An arginine stands at the first turn of a helix, the last of three arginines in a row, with glutamates following close behind. It marks our site on the target, an ANR family transcriptional regulator. The binder is an antibody Fv, with residues numbered sequentially along each chain. Every structure and binding outcome here comes from computation, and none from experiment.

Target: MKKLESYRDFSQHAAEMERAGAWKQAESAWEKAATVARRRENQEWAENRRLFCAHYVRYPARRPEVNHG

Starting design: VH: QVQLQQPGAELVKPGTSMKLSCKASGYTFTSYNMHWVKQRPGQGLEWIGMIKPSSGGTKYNENFKSKATLTVDKSSSTAYMQFSSLTSEDSAVYYCVRFSFPLRNSDDGNSYWGQGTTLTVSS VL: DIVLTQSPASLAVSLGQRATISCRASESLSERGRNYLHWYQQKPGQPPKLLIFRASKLQSGIPVRFSGSGSRTDFTLTINPVEADDVATYYCHQDYITSFTFGSGTKLEIK

Structure prediction before any mutation:
């Protein structure tokens, strides 16, 4: 299994976790993406996505339906 | 109203470690990254690194990775920079800085600088 | 790292005249219409003060005689007219990548 080390790796993993409804894992992956990002715009994107995911960690009743298919 | 408070001067001996402080007020400490900048006498500005107070995550200038460690204390809204082992080359003014762009605030270009700590490393 | 090359290193300008300071970046600092290049003024014993952000936007409280222009790799700070209070060192700064860098500075003097 590949070790996640780059912005692309962390951001792709974070997006996968969002699609699976794994909001805490998505939040953590976006945080790591923001930390390793070279470009400032990628850092800002990842931080905004982290906050988006943190909302659903804090308020589970607001979570959207998970797409299984 | 945003303020970054730093001690004005520190005098230390070579080979010791030292922790510089930067106390933030006037804003939500965990919403903005804290950066550190070095300026040697009569010289330009060097970015040392930054820390995200919410997570403790850091990014360093490659030239400072073995010299400096950045930490925060969220309960006191204070950022710290610790030196691993001081030499005369570390004598400089050190600024903590809140740069204005981490959260897409496109109309607010403000940066907020501490007054700087003059560090003198003297045998 | 992105190298910022400022020119000139020093500049002497008569009161009331125009001062022009150049900053050239080793990589483009432009993305989606934004320029990640900023200008600072520093007087002795003081921290740097932001003048211009995103190449051309005037910071609140800064006189309109300061202006900035440029894109990609070539940027200019213009002071017109120069006043006695403008004696300082001027730095360009990039935050396009998170390894921030500054230009080497331009010292402005009145002749």

That arginine is target R40. It forms a salt bridge with light D95 and hydrogen bonds with the backbones of light Y96 and heavy F101. Just before it, target R38 and R39 lie in a loop against the light chain. On the helices, target E41, E44 and E47 pair with light R32, light R34 and heavy K52, respectively. Each mutant is built on the running best and compared with it.

We begin with light E31->M in CDR-L1, and predicted affinity holds steady. The glutamate pairs with target R39 but also sits near the like charge of target E41. Methionine simply packs against both, so losing an attraction and a repulsion together may even out. The starting design remains the running best.

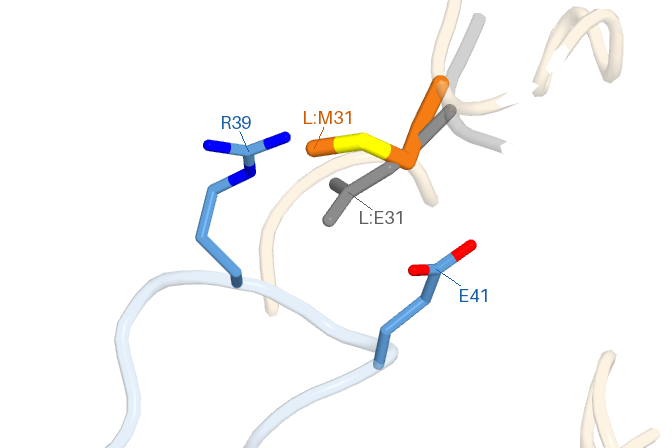
Light E31->M beside target R39 and E41, with the old side chain gray, the new one orange and target residues blue, as in all the close-ups. Here and below, any dashes link polar atoms that lie close in one sampled model; some don't hold up in repeat predictions, and the text doesn't count them.

The thing to know about heavy K59->P with light Y36->M is that the pair weakens the predicted interaction. Heavy K59, in CDR-H2, only grazes target residues 35 to 38, and light Y36, in CDR-L1, grazes target E41. The mutant cannot be placed reliably, and such faint contacts do not explain the loss. Neither mutation is kept.

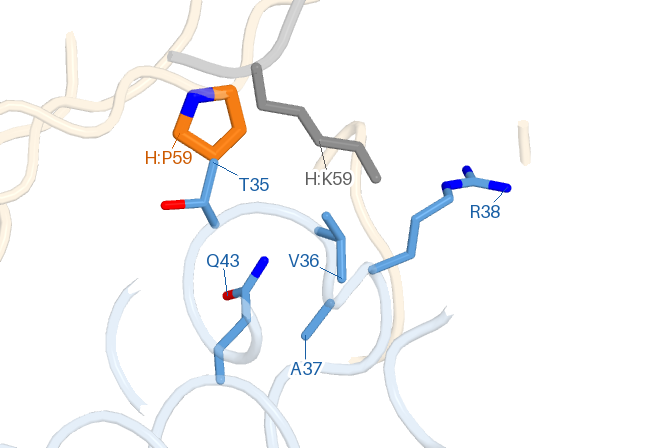
Heavy K59->P near target T35, V36, A37, R38 and Q43.

Predicted binding after light R34->K: essentially unchanged. This CDR-L1 arginine forms a salt bridge with target E44. Lysine preserves the charge, which may be enough, although its placement is uncertain. The arginine stays.

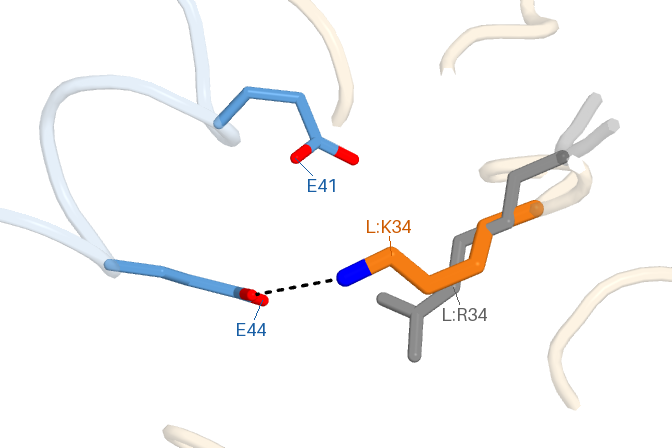
Light R34->K near target E41 and E44.

With heavy P102->H in CDR-H3, computed affinity stays about level. Proline only brushes target R40 and E44, so there may be little to lose. The model gives no dependable position for the histidine, and we retain proline.

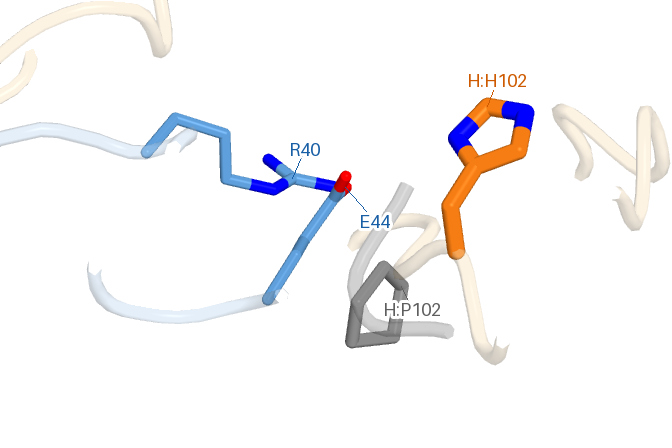
Heavy P102->H near target R40 and E44.

Heavy K52->D, in CDR-H2, weakens the modelled interaction. Lysine pairs with target E47, whereas aspartate would offer a shorter, negative side chain to that acid. Repulsion is a reasonable inference, though there is no trustworthy pose to confirm it. Lysine stays.

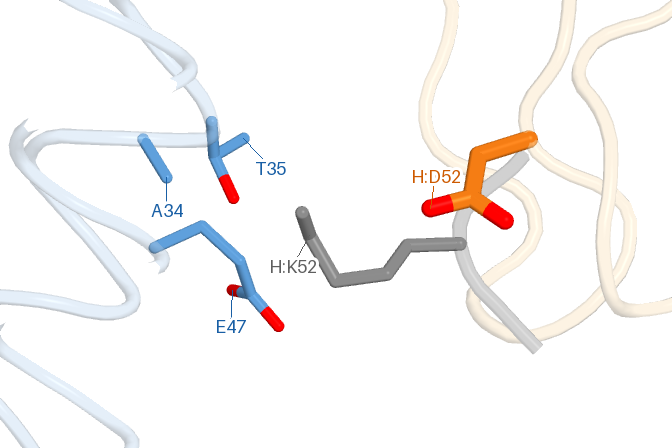
Heavy K52->D near target A34, T35 and E47.

Expected binding after heavy L103->F with light R32->W: reduced. The CDR-H3 leucine packs against target E47, and the CDR-L1 arginine bridges to target E41. Aromatic rings add bulk, and tryptophan cannot replace the charge. With two mutations and an unsettled pose, we cannot apportion the loss. Both are dropped.

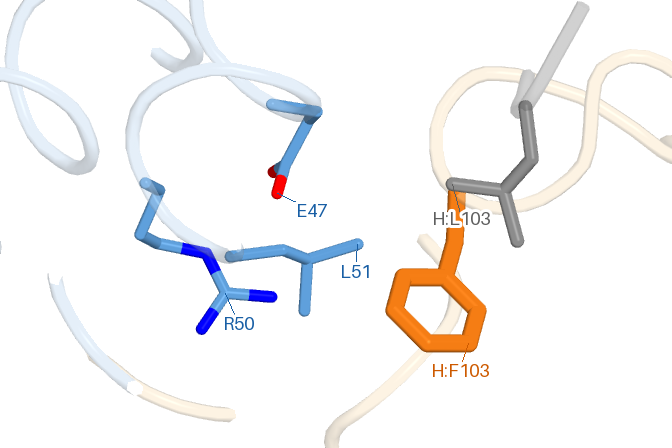
Heavy L103->F near target E47, R50 and L51.

Through light D95->N, in CDR-L3, the binder's predicted affinity falls. Asparagine has nearly the shape of aspartate but lacks the charge for a salt bridge with target R40. The mutant's pose is uncertain, yet so small a substitution suggests that the charge matters. We keep aspartate.

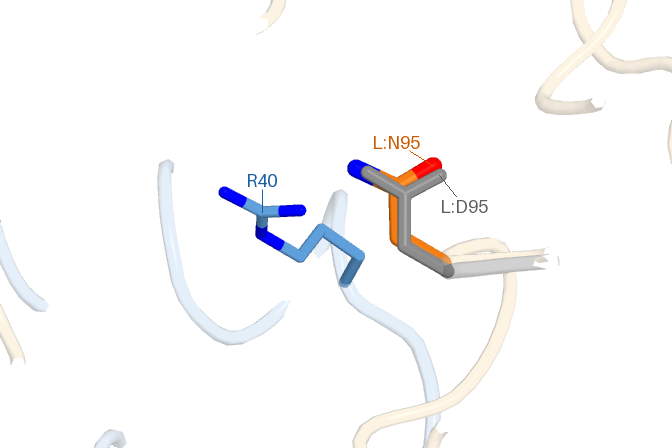
Light D95->N beside target R40, with the mutant laid onto the earlier design's pose.

Light D95->S with light F100->R weakens the computed interaction. Serine also gives up the salt bridge, while arginine puts a positive charge where a CDR-L3 phenylalanine lightly touches target R40. Either could be unfavorable, and no reliable pose emerges. The starting design is still the running best.

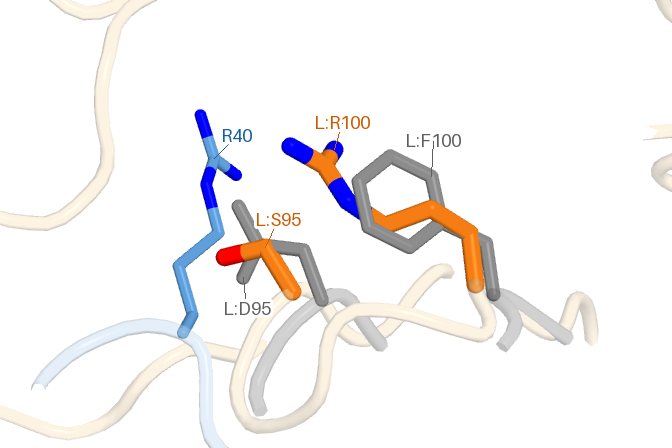
Light D95->S and light F100->R around target R40, with the mutant laid onto the earlier design's pose.

Predicted binding after heavy F99->Y with heavy S100->G, both in CDR-H3: improved. Position 99 goes from no steady contact to brushing target R40. At position 100, serine's faint touch becomes a hydrogen bond from the glycine backbone to that same arginine. Glycine's flexibility may let the loop turn toward it, although the two mutations are not tested separately. Heavy F101 also gains packing on target E44. This mutant becomes the running best.

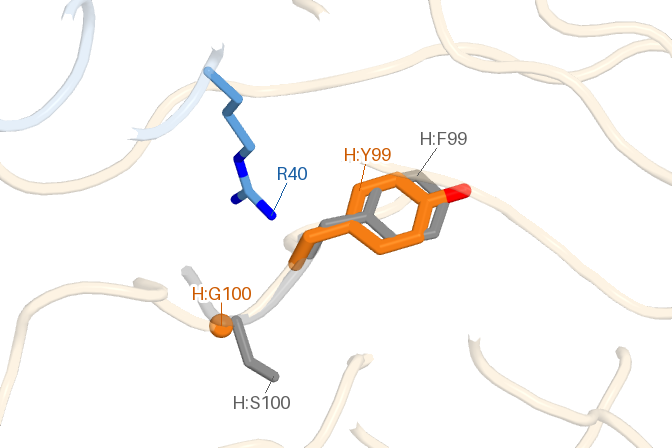
Heavy S100->G and heavy F99->Y beside target R40, with the old binder laid onto the new pose.

Next come heavy Y99->F and light I97->E, and modelled affinity rises. Position 99 returns to phenylalanine and loses its faint contact. In CDR-L3, isoleucine packing on target R38 gives way to a glutamate that only grazes target R38 and R40. There is no steady salt bridge, but an acid plausibly suits this positive neighborhood. Elsewhere, heavy T30 and S31 gain contacts with target R50 and L51, while light E27 loses a bridge to target R38. Both mutations enter the running best.

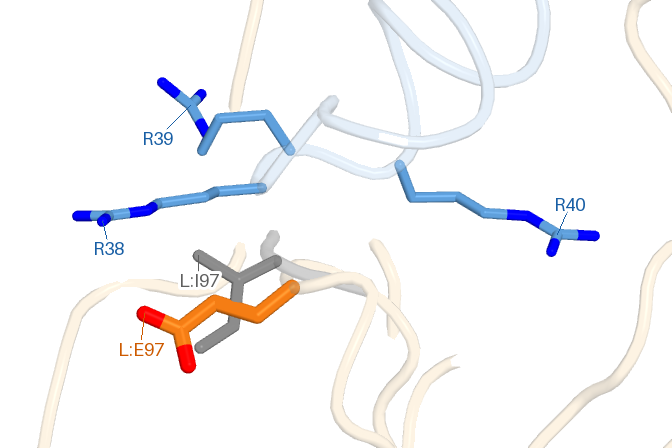
Light I97->E near target R38, R39 and R40.

Heavy S55->N with light T98->E greatly weakens the predicted interaction. The CDR-H2 serine hydrogen bonds to target E31. The CDR-L3 threonine fits closely against the target loop, bonding to the backbone at A37 and R38 and packing on R38 and Q43. Larger side chains may fit poorly in either place, but the mutant has no dependable pose. Both mutations are discarded.

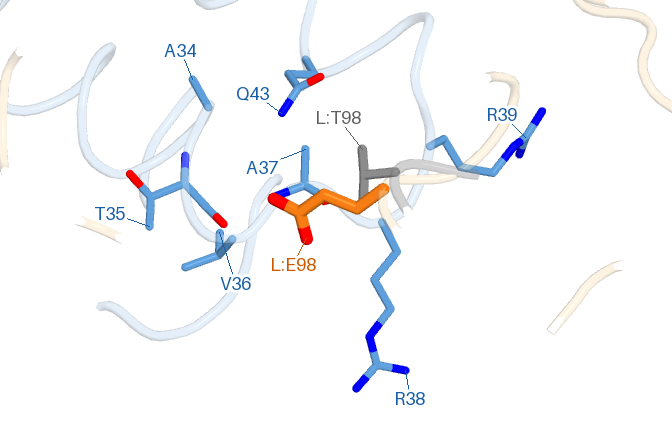
Light T98->E near target A34 through R39 and Q43, with the mutant laid onto the earlier design's pose.

Computed binding after light R34->Y with light Y96->L: sharply reduced. In the running best, light R34 pairs with target E41, and tyrosine there makes no steady contact. In CDR-L3, leucine keeps the packing on target R39 and the backbone bond with R40, but loses the hydrogen bond to R39. Light E97 gains a salt bridge with target R39, evidently too little compensation. Neither mutation is kept.

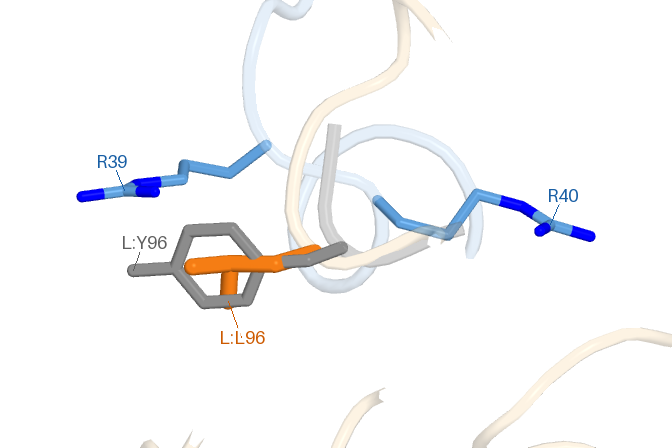
Light Y96->L beside target R39 and R40.

When the binder takes light R32->V with light Y96->L, its expected affinity falls steeply. Valine loses the arginine's packing and salt bridge with target E41. Leucine again lacks the hydrogen bond to target R39, and the light E97 bridge appears again. Notice that both leucine mutants also remove a partner of target E41, so we cannot blame leucine alone. The running best stands.

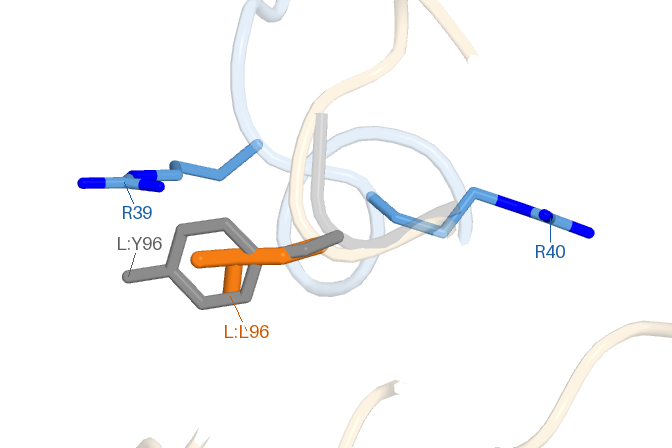
Light Y96->L, from the mutant also carrying light R32->V, beside target R39 and R40.

Light Y36->F with light Y96->V weakens the modelled interaction. Without the hydroxyl, position 36 still packs on target E41 but loses its hydrogen bond there, along with its packing on R40. Valine retains only the backbone bond with target R40, and light E97 once more pairs with R39. The recurring losses suggest that polar contacts to target R39 and E41 matter, without separating the two. Both tyrosines stay.

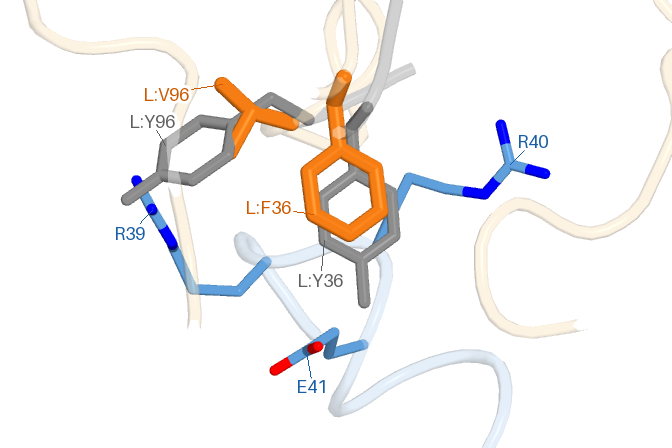
Light Y96->V and light Y36->F beside target R39, R40 and E41.

Predicted binding after heavy R104->K, in CDR-H3: reduced. Arginine just reaches target N48 and L51, while lysine makes no steady contact, and heavy K52 loses its packing on target T35. Since charge is conserved, arginine's reach or broad tip may be what helps, though the contacts are thin evidence. Arginine is retained.

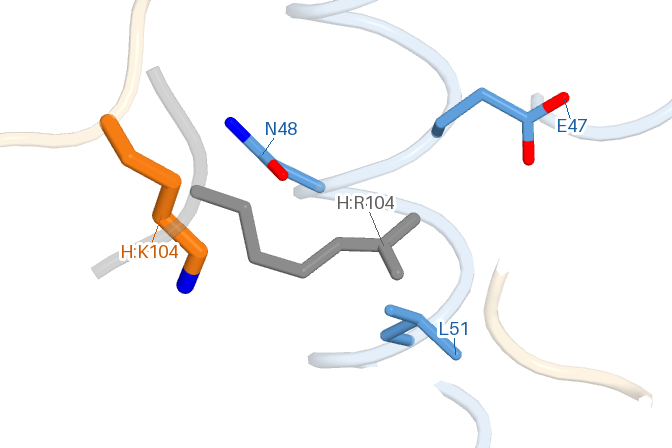
Heavy R104->K near target E47, N48 and L51.

With light E31->N and light T98->P, computed affinity drops steeply. Asparagine gives up the salt bridge to target R39, though methionine there is tolerated in the starting design. Proline has neither threonine's hydroxyl nor a backbone NH to offer the target loop. That makes position 98 the likelier cause, but the pairing and an unresolved pose leave this an inference. We keep neither.

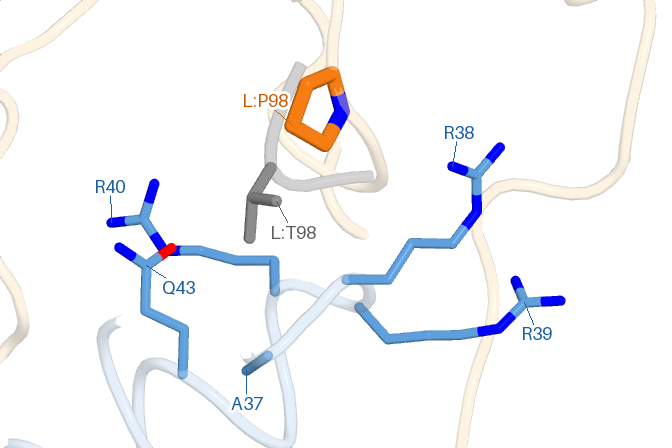
Light T98->P near target A37, R38, R39, R40 and Q43.

The thing to know about heavy K52->R is that it strengthens the predicted interaction. In the running best, lysine bridges target E31 and E47 and packs on T35, despite the like charge of target R50 nearby. Arginine preserves all this and adds packing on target A34. Heavy N33 and R104 also gain hydrogen bonds to target Q43 and N48, respectively. A broad, positive group seems to suit the space between two acids, consistent with the aspartate result. This is the new running best.

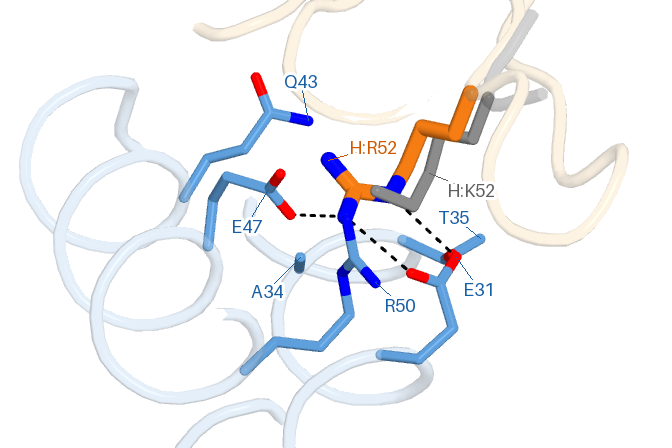
Heavy K52->R among target E31, A34, T35, Q43, E47 and R50.

Modelled binding after light E97->I: greatly reduced. Both side chains only skim the target's arginines, so direct contacts explain little. Heavy-chain hydrogen bonds to target Q43, N48 and R50 disappear, while a couple of contacts form elsewhere. This reversal isolates the glutamate's contribution, perhaps a longer-range attraction that helps seat the whole binder. Glutamate stays.

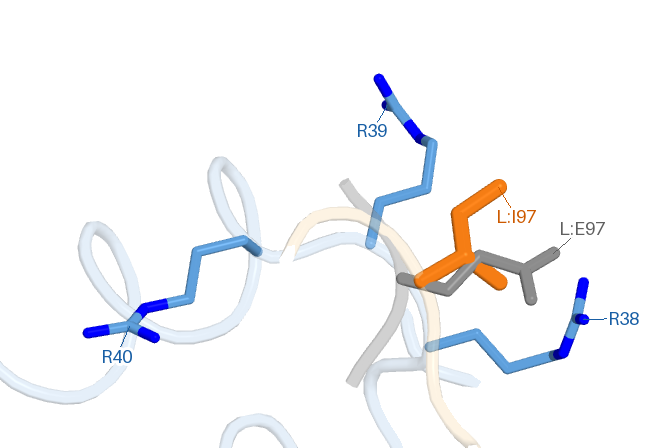
Light E97->I near target R38, R39 and R40.

The best design overall carries heavy K52->R, heavy S100->G and light I97->E. It is predicted to bind far better than the start, with moderate confidence in the modelled interface.

Final design: VH: QVQLQQPGAELVKPGTSMKLSCKASGYTFTSYNMHWVKQRPGQGLEWIGMIRPSSGGTKYNENFKSKATLTVDKSSSTAYMQFSSLTSEDSAVYYCVRFGFPLRNSDDGNSYWGQGTTLTVSS VL: DIVLTQSPASLAVSLGQRATISCRASESLSERGRNYLHWYQQKPGQPPKLLIFRASKLQSGIPVRFSGSGSRTDFTLTINPVEADDVATYYCHQDYETSFTFGSGTKLEIK

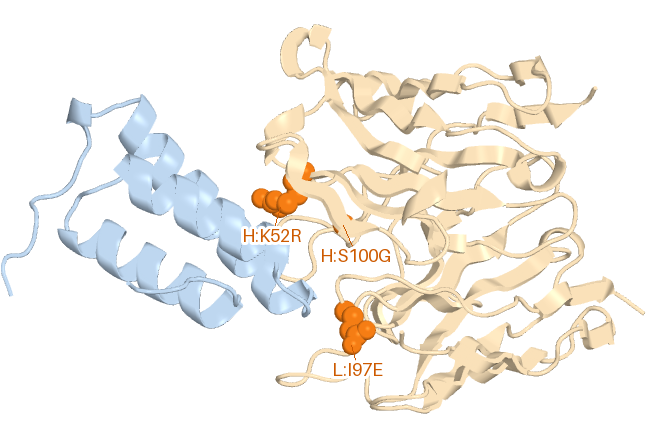
The whole final complex, with the target pale blue, the binder pale orange and side chains that differ from the start as orange spheres.

So what does this target want? The predictions favor matching its charges patch by patch. Around the target's arginines, supply acids: light D95 to pair with R40, and light E97 nearby. Heavy G100 offers a backbone bond to target R40, though its benefit is never isolated. Facing the target's glutamates, supply positive side chains: arginine at heavy 52 for E31 and E47, and light R32 and R34 for E41. At heavy 104, near target N48, arginine is preferred to lysine.

The predictions also favor keeping the hydroxyl-bearing residues, light Y36, Y96 and T98 and heavy S55, although that evidence comes from paired mutations. Avoid an acid at heavy 52, a neutral residue at light 95 and isoleucine at light 97, and be wary of proline or a larger side chain at light 98, where the binder lies against the target's backbone.